Edits to a nanobody directed at a UPF0033 domain-containing protein

The target is a UPF0033 domain-containing protein from Pyrodictium delaneyi, or possibly one domain of it: MAQQGEVVDLRGKICPEPYVRAMKLLEQAPKGSVLRIVMDSWRRVIMLVSAVKALGMKVDVAKHDEKSFLITIEKSVEEKKEKS

The starting nanobody, numbered sequentially along its chain, is: QVQLAETGGGLVQPGGARTLSCAASESIASFLLLGWYRQAPGKPRELVAEISDDGGTIYGDSLKGRFTISRDNAANTVNLQMNNLAPEDTALYYCNALVYRRGTSREYWGQGTQVTVSS

The predicted pose of the binder on its target:
Amino acid sequence: MAQQGEVVDLRGKICPEPYVRAMKLLEQAPKGSVLRIVMDSWRRVIMLVSAVKALGMKVDVAKHDEKSFLITIEKSVEEKKEKS
Amino acid sequence: QVQLAETGGGLVQPGGARTLSCAASESIASFLLLGWYRQAPGKPRELVAEISDDGGTIYGDSLKGRFTISRDNAANTVNLQMNNLAPEDTALYYCNALVYRRGTSREYWGQGTQVTVSS
């Protein structure tokens, strides 16, 4: 598999909406991988962090630069979920 | 460092109401996220409700509008109003805070308060 943990930069309010893009990336990420996302809107950080915590995943927020944040998400590993 | 203390748990009849309160050891005005989670025996912990520093709220999918989270910065508390309680709401309820300061975030959990809904 390709290396995980590279930073995805979503600054600049592009299409699709950054929250939507981040959730898509999270959905597509391999289980057990780490997703790192940069956003420059506190509201978008709150939205993403809230959604990720609601899914039961570990999330961290750190300063990236003066006006942006690095969100680090550990995608949960599911045991035996695929068996059925 | 941040300490969270839950109160308000106990035994309640089906259809009843109860308010949980969480007191923080520091000002909550700047906490990124405050919330309530619950865990029933043998089940994973799940989100009940959360409230952000700008007042936005998100609720767990299974609550059907029965629960309301609010915060009181003057009292330094976050509260969970629970209405129309049912046996499936029986769980240990935890207060949670995600605090962003000095360029980093940290998560804190309370010890939990038990809510038991019986017939």
């Amino acid at each position: 598999m390709a290396q995980q943990g590279e930073v995805v930069d979503l600054r600049g309010k592009i299409c699709p909406e950054p929250y939507v893009r981040a959730m898509k990336l999270l959905e597509q990420a391999p289980k057990g991988s780490v997703l790192r996302i940069v956003m420059d809107s506190w509201r978008r950080v709150i939205m993403l962090v809230s959604a990720v915590k609601a899914l039961g995943m570990k999330v961290d927020v750190a300063k990236h630069d003066e006006k942006s944040f690095l969100i680090t998400i550990e995608k949960s590993v599911e045991e035996k979920k695929e068996k059925s | 460092q941040v300490q969270l203390a839950e109160t308000g748990g106990g035994l309640v009849q089906p259809g009843g109401a109860r308010t949980l309160s969480c007191a923080a050891s520091e000002s909550i005005a700047s906490f990124l996220l405050l919330g309530w989670y619950r865990q029933a025996p043998g089940k994973p912990r799940e989100l009940v409700a959360e409230i952000s520093d700008d007042g936005g709220t998100i609720y767990g999918d299974s609550l059907k509008g029965r629960f309301t989270i609010s915060r009181d910065n003057a009292a330094n508390t976050v509260n969970l109003q629970m209405n129309n309680l049912a046996p499936e709401d029986t769980a240990l309820y935890y207060c949670n805070a995600l605090v962003y300061r000095r360029g980093t975030s940290r998560e804190y959990w309370g010890q939990g308060t038990q809510v038991t809904v019986s017939s």

All structures and binding effects here are computed estimates that await experimental confirmation.

1. For p.Asp53Ser, the prediction is that binding falls sharply. Asp53, in the binder's CDR2, forms a hydrogen bond with target Trp42, whereas the serine variant cannot be placed reliably on the target. The shorter, neutral side chain may be a poor substitute for a carboxylate. The starting design remains the baseline.

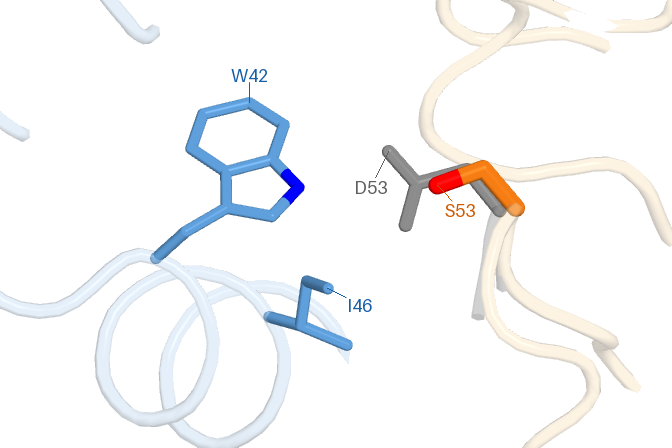
Edit p.Asp53Ser near target Trp42 and Ile46, with the old side chain gray, the new one orange and target residues blue. These views use one predicted model apiece and draw its polar contacts as dashes; the text follows the consensus of the predictions, so the two can differ.

2. The predicted effect of p.Thr104Pro on binding is strongly detrimental. Binder Thr104 only grazes target Val61 and Ala62, but its CDR3 neighbors Gly103 and Ser105 form backbone hydrogen bonds with target Lys63 and Val61, respectively. Proline restricts the backbone and may distort this pairing, which would explain why no dependable complex emerges.

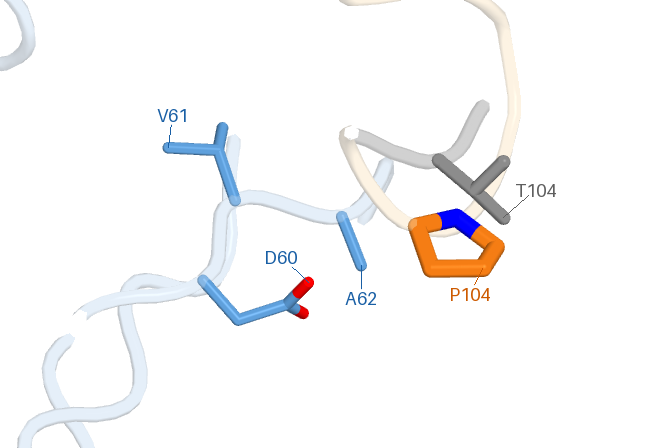
Edit p.Thr104Pro near target Asp60, Val61 and Ala62.

3. The variant combining p.Leu98Lys and p.Tyr100Phe is predicted to bind far worse, and its position on the target is uncertain. In the baseline CDR3, Leu98 lightly brushes target Val49, while Tyr100 rests against target Trp42, Val61, Ala62 and Phe69 and hydrogen-bonds to the Lys63 backbone. Lysine may bring an unwelcome charge to a nonpolar patch, but this variant cannot separate the two edits.

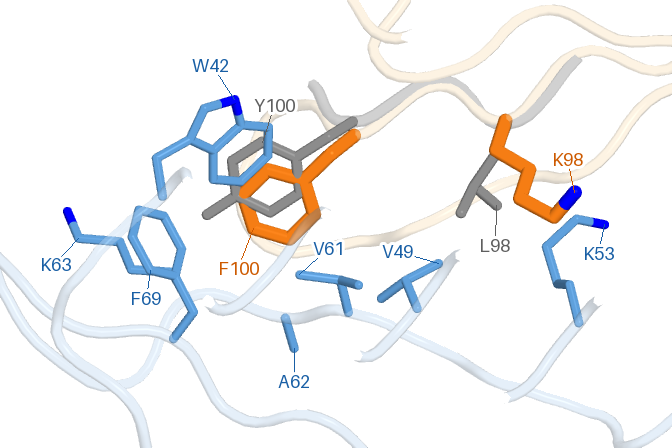
Edits p.Leu98Lys and p.Tyr100Phe near target Trp42, Val49, Val61 and Phe69.

4. Together, p.Asp53Gly and p.Tyr100Phe amount to a large predicted loss for binding, with no credible arrangement of the complex. Glycine removes the binder side chain that bonds to target Trp42, and phenylalanine keeps the ring at position 100 without its hydroxyl. Given variant 1, losing the aspartate could be explanation enough.

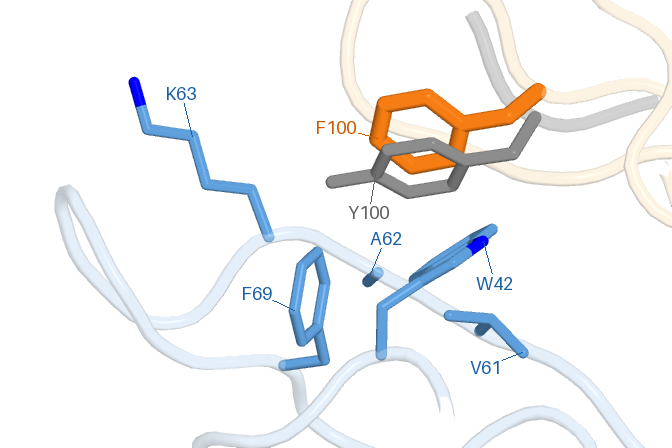
Edit p.Tyr100Phe near target Trp42, Val61, Lys63 and Phe69.

5. With p.Leu32Gly and p.Tyr100Asp, computed binding drops steeply. Binder Leu32, in CDR1, and Tyr100 both lie against target Trp42. One edit deletes a side chain and the other trades an aromatic ring for a small charged group, so either might account for the lack of a well-defined complex.

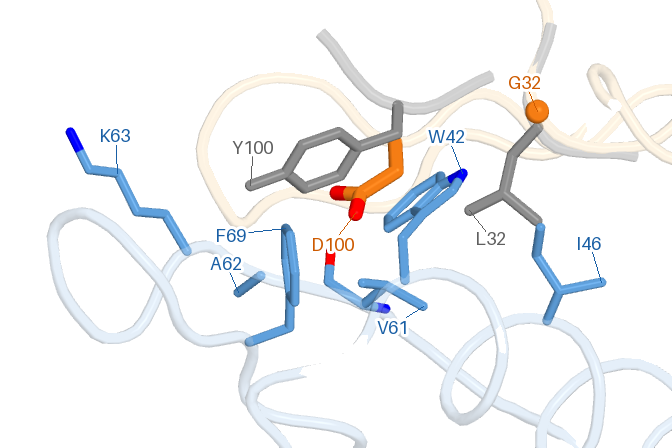
Edits p.Leu32Gly and p.Tyr100Asp near target Trp42, Ile46 and Phe69.

6. The modelled effect of p.Asp53Asn with p.Tyr100Trp is severely detrimental, and no trustworthy binding geometry results. Asparagine keeps the size of binder Asp53 but lacks its charge, which may weaken the bond to target Trp42. Tryptophan may be too bulky for the site Tyr100 occupies. Their separate contributions are unknown.

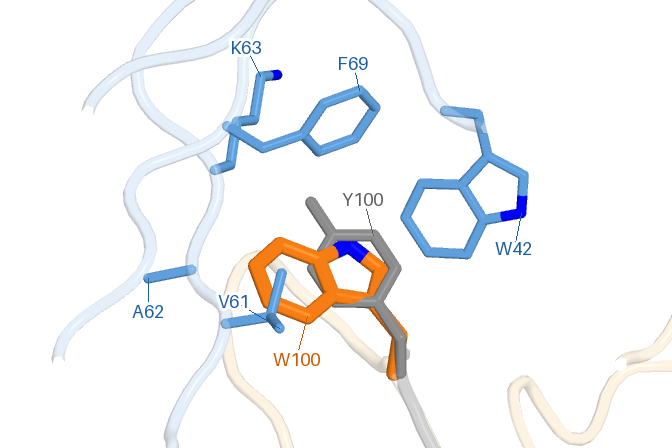
Edit p.Tyr100Trp near target Trp42, Val61, Ala62 and Phe69.

7. The p.Leu33Trp variant is expected to bind much more weakly. Leu33, in the binder's CDR1, sits against Val49, Ser50 and Lys53 on a target helix. With tryptophan the model settles on no convincing placement, perhaps because the large ring does not fit there. The starting design is still the baseline.

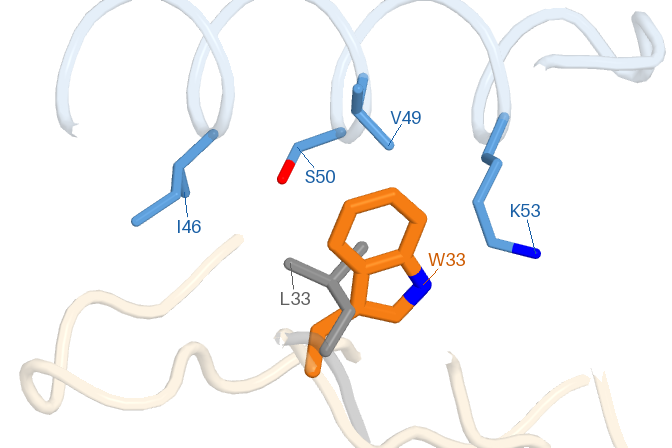
Edit p.Leu33Trp near target Val49, Ser50 and Lys53.

8. The pair p.Ser52Asn and p.Ile58Arg is a predicted gain for binding. In CDR2, Asn52 meets target Ile46 as serine did. Arg58 keeps isoleucine's packing against target Ser50, adds a hydrogen bond to it and reaches Ala51, as suits a long side chain with a polar tip. Binder Leu32 also gains contact with target Ile46. Neither edit is tested alone here, and both enter the baseline.

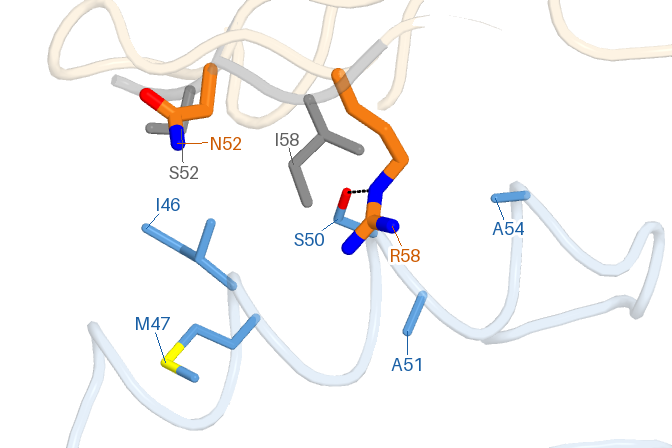
Edits p.Ser52Asn and p.Ile58Arg near target Ile46, Ser50 and Ala51.

9. For p.Leu32Val with p.Glu50Asp, the prediction is that binding rises. Binder Val32 retains leucine's contacts with target Trp42 and Ile46. In CDR2, Asp50 keeps the hydrogen bond to target Ser50 but no longer packs against it, and binder Leu33 loses touch with target Val49. These contacts do not explain the gain. Both edits are carried forward.

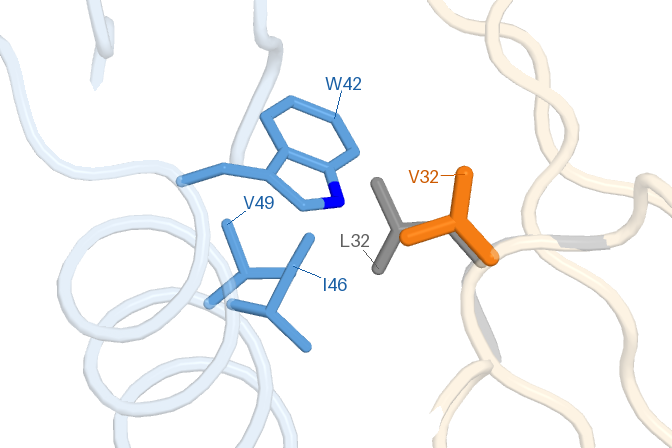
Edit p.Leu32Val near target Trp42, Ile46 and Val49.

10. The computed effect of p.Tyr100Phe on binding is roughly neutral. Binder Phe100 preserves the packing with target Trp42, Val61, Ala62 and Phe69, and leans on Lys63 in place of bonding to its backbone. The ring thus seems to matter more than the hydroxyl. This casts suspicion on the accompanying edits in variants 3 and 4, although their baseline was different. Tyr100 is retained.

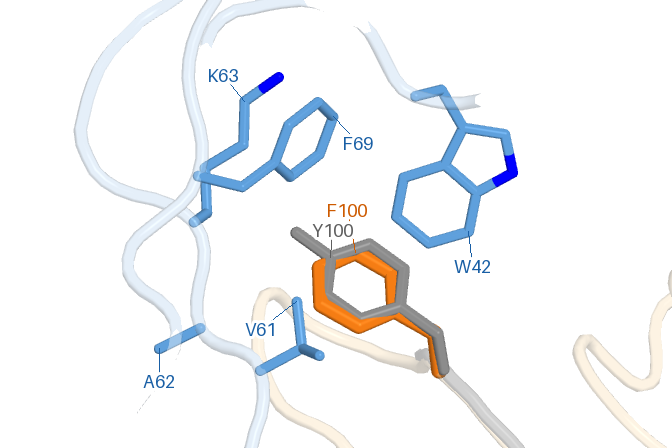
Edit p.Tyr100Phe near target Trp42, Val61, Ala62, Lys63 and Phe69.

11. The variant with p.Arg58Pro and p.Ser105Tyr is predicted to bind far worse and has no reliable docked structure. Proline cannot supply binder Arg58's hydrogen bond to target Ser50. Binder Ser105 fits against a target strand, bonding to Asp60 and the Val61 backbone, and tyrosine may crowd that junction. Either edit could be responsible.

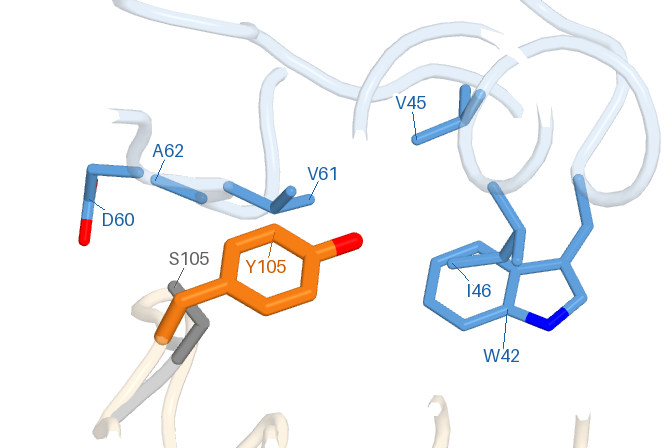
Edit p.Ser105Tyr near target Asp60, Val61 and Ala62.

12. The reversion p.Asp50Glu makes little difference to predicted binding. Both acidic binder side chains hydrogen-bond to target Ser50, so their length appears unimportant. By implication, the gain in variant 9 comes mainly from Val32. The baseline keeps Asp50.

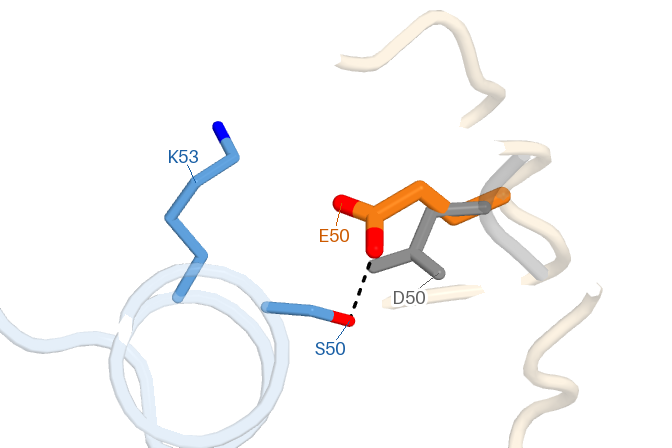
Edit p.Asp50Glu near target Ser50 and Lys53.

13. With p.Asn96Leu, modelled binding falls sharply. Asn96, at the base of the binder's CDR3, hydrogen-bonds to target Lys53. Leucine is similar in size but cannot accept that bond, and leaving the lysine against a nonpolar group may be why the complex becomes ill-defined.

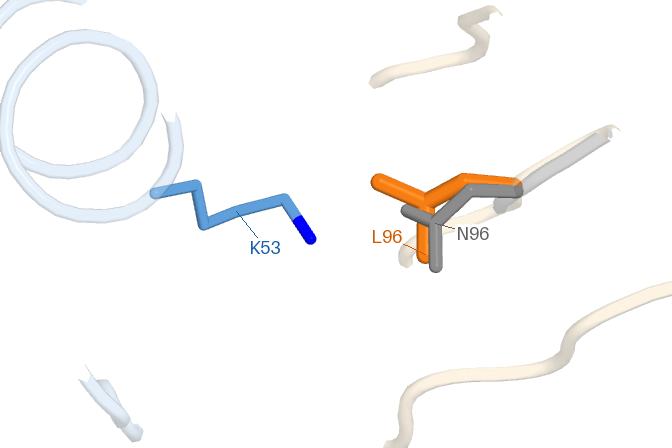
Edit p.Asn96Leu near target Lys53.

14. The predicted effect of p.Val32Asn on binding is favorable. Binder Asn32 stays against target Trp42 but gives up valine's contact with Ile46, and no new hydrogen bond appears. The contacts leave the improvement unexplained, though the position evidently need not be hydrophobic. Asn32 joins the baseline.

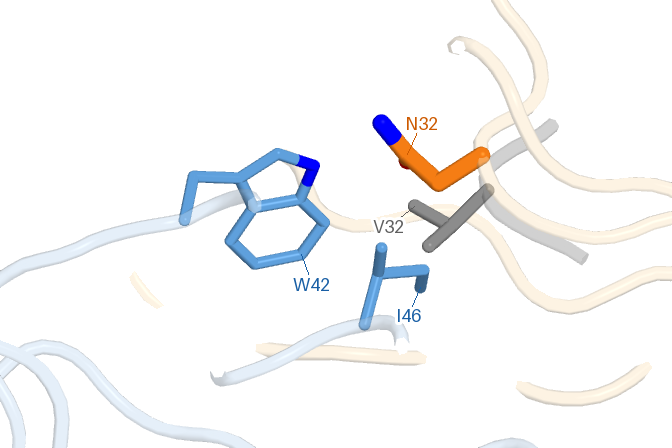
Edit p.Val32Asn near target Trp42 and Ile46.

15. The p.Tyr100Ile variant is expected to bind far worse, and its orientation on the target is unresolved. Isoleucine is nonpolar, but it is shorter than tyrosine and branched. Since phenylalanine is tolerated, the binder probably needs a flat ring to span the surface formed by target Trp42, Val61, Ala62 and Phe69.

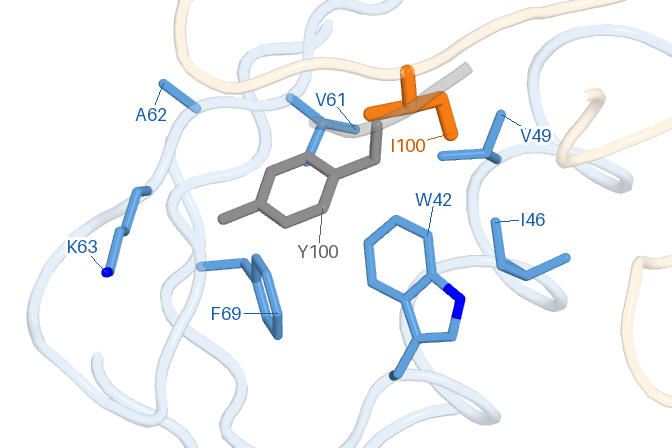
Edit p.Tyr100Ile near target Trp42, Val61, Ala62 and Phe69.

16. Combining p.Asn32Val and p.Asn96Asp is a predicted loss for binding. Binder Val32 regains contact with target Ile46, and Asp96 turns the hydrogen bond with target Lys53 into a salt bridge. Valine is already known to fare worse than asparagine at position 32, so the aspartate need not be harmful, but its salt bridge does not make up the difference. Neither edit is kept.

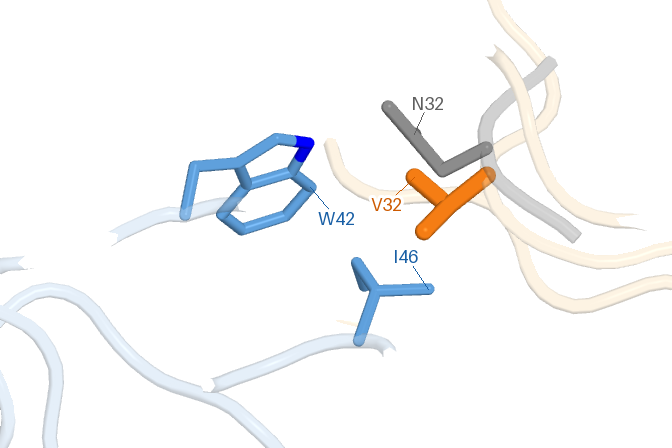
Edit p.Asn32Val near target Trp42 and Ile46.

17. For p.Leu33Trp with p.Leu98Ile, the prediction is a steep fall in binding, without a credible complex. In this baseline, binder Leu33 rests on target Ser50 and Lys53, while Leu98 only skims target Ile46 and Val49. Tryptophan alone has a similar effect in variant 7, so its bulk is the likelier cause, and little can be said about isoleucine.

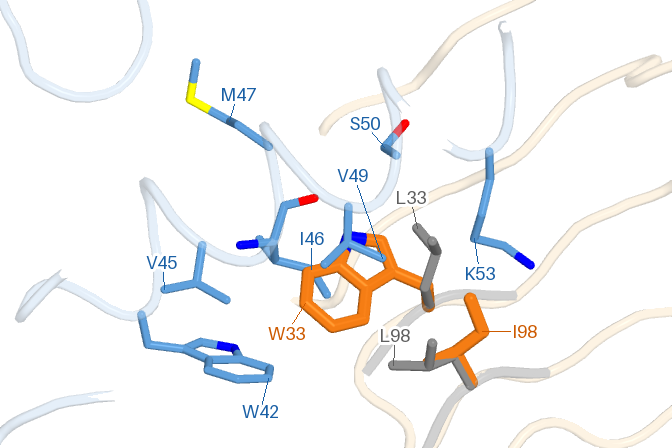
Edits p.Leu33Trp and p.Leu98Ile near target Ile46, Val49, Ser50 and Lys53.

18. The computed effect of p.Arg58Leu on binding is strongly detrimental. Binder Leu58 still lies against target Ser50, but the hydrogen bond and the contact with Ala51 disappear, leaving it much like the original isoleucine. Arginine's reach and polar tip therefore appear important, and they plausibly contribute to the gain in variant 8.

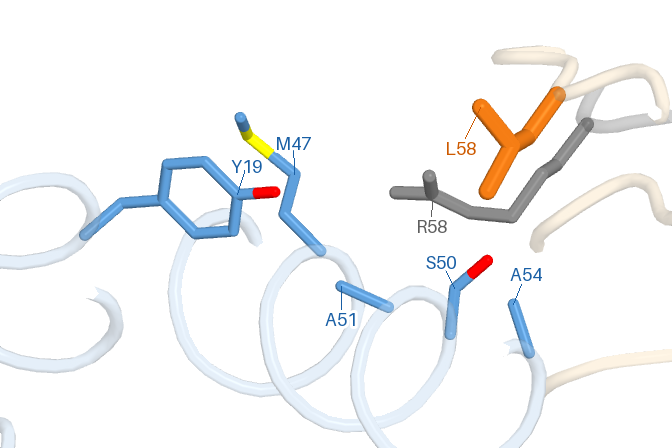
Edit p.Arg58Leu near target Met47, Ser50 and Ala51.

19. The variant with p.Leu33Gln and p.Ser105Glu is predicted to bind far worse and cannot be positioned with confidence. Glutamine makes the binder's contact with target Ser50 and Lys53 more polar. Glutamate replaces a small hydrogen-bond donor with a negative charge beside target Asp60, where repulsion is plausible. The two effects cannot be separated, and the baseline stands.

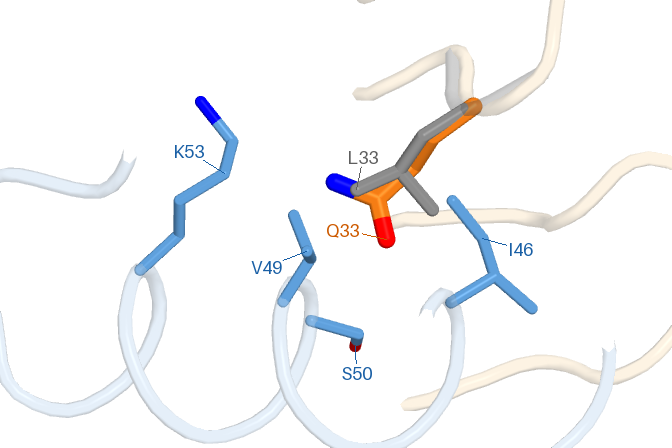
Edit p.Leu33Gln near target Val49, Ser50 and Lys53.

The best design is variant 14, which carries p.Leu32Asn, p.Glu50Asp, p.Ser52Asn and p.Ile58Arg. It has a confidently modelled interface and is predicted to bind far better than the starting nanobody. Its sequence is: QVQLAETGGGLVQPGGARTLSCAASESIASFNLLGWYRQAPGKPRELVADINDDGGTRYGDSLKGRFTISRDNAANTVNLQMNNLAPEDTALYYCNALVYRRGTSREYWGQGTQVTVSS

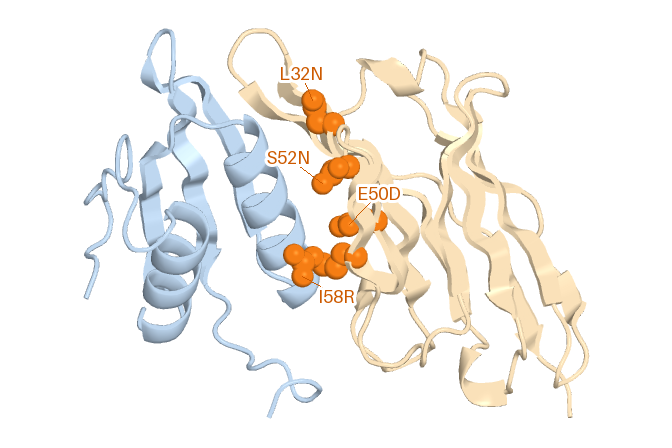
The final complex, with the target pale blue, the binder pale orange and side chains that differ from the start shown as orange spheres.

Along the target's helical surface, the predictions favor well-placed polar groups. Target Ser50 is best served by arginine at binder position 58 and either acidic residue at 50. Target Trp42 pairs with aspartate at 53 and, for unclear reasons, does better beside asparagine than valine or leucine at 32. Target Lys53 suits a hydrogen-bond acceptor at 96, with Leu33 packed alongside. The final model also has salt bridges from binder Glu107 to target Lys53 and from binder Asp54 to target Arg43, although no variant edits those positions.

At the neighboring target strand, the predictions favor tyrosine or phenylalanine at binder position 100 and an undisturbed backbone from 103 to 105, with serine facing target Asp60. They argue against serine at 53, tryptophan at 33, leucine at 58 or 96, isoleucine at 100 and proline at 104. Lysine at 98 and large or acidic residues at 105 are also suspect, but only on the evidence of paired edits.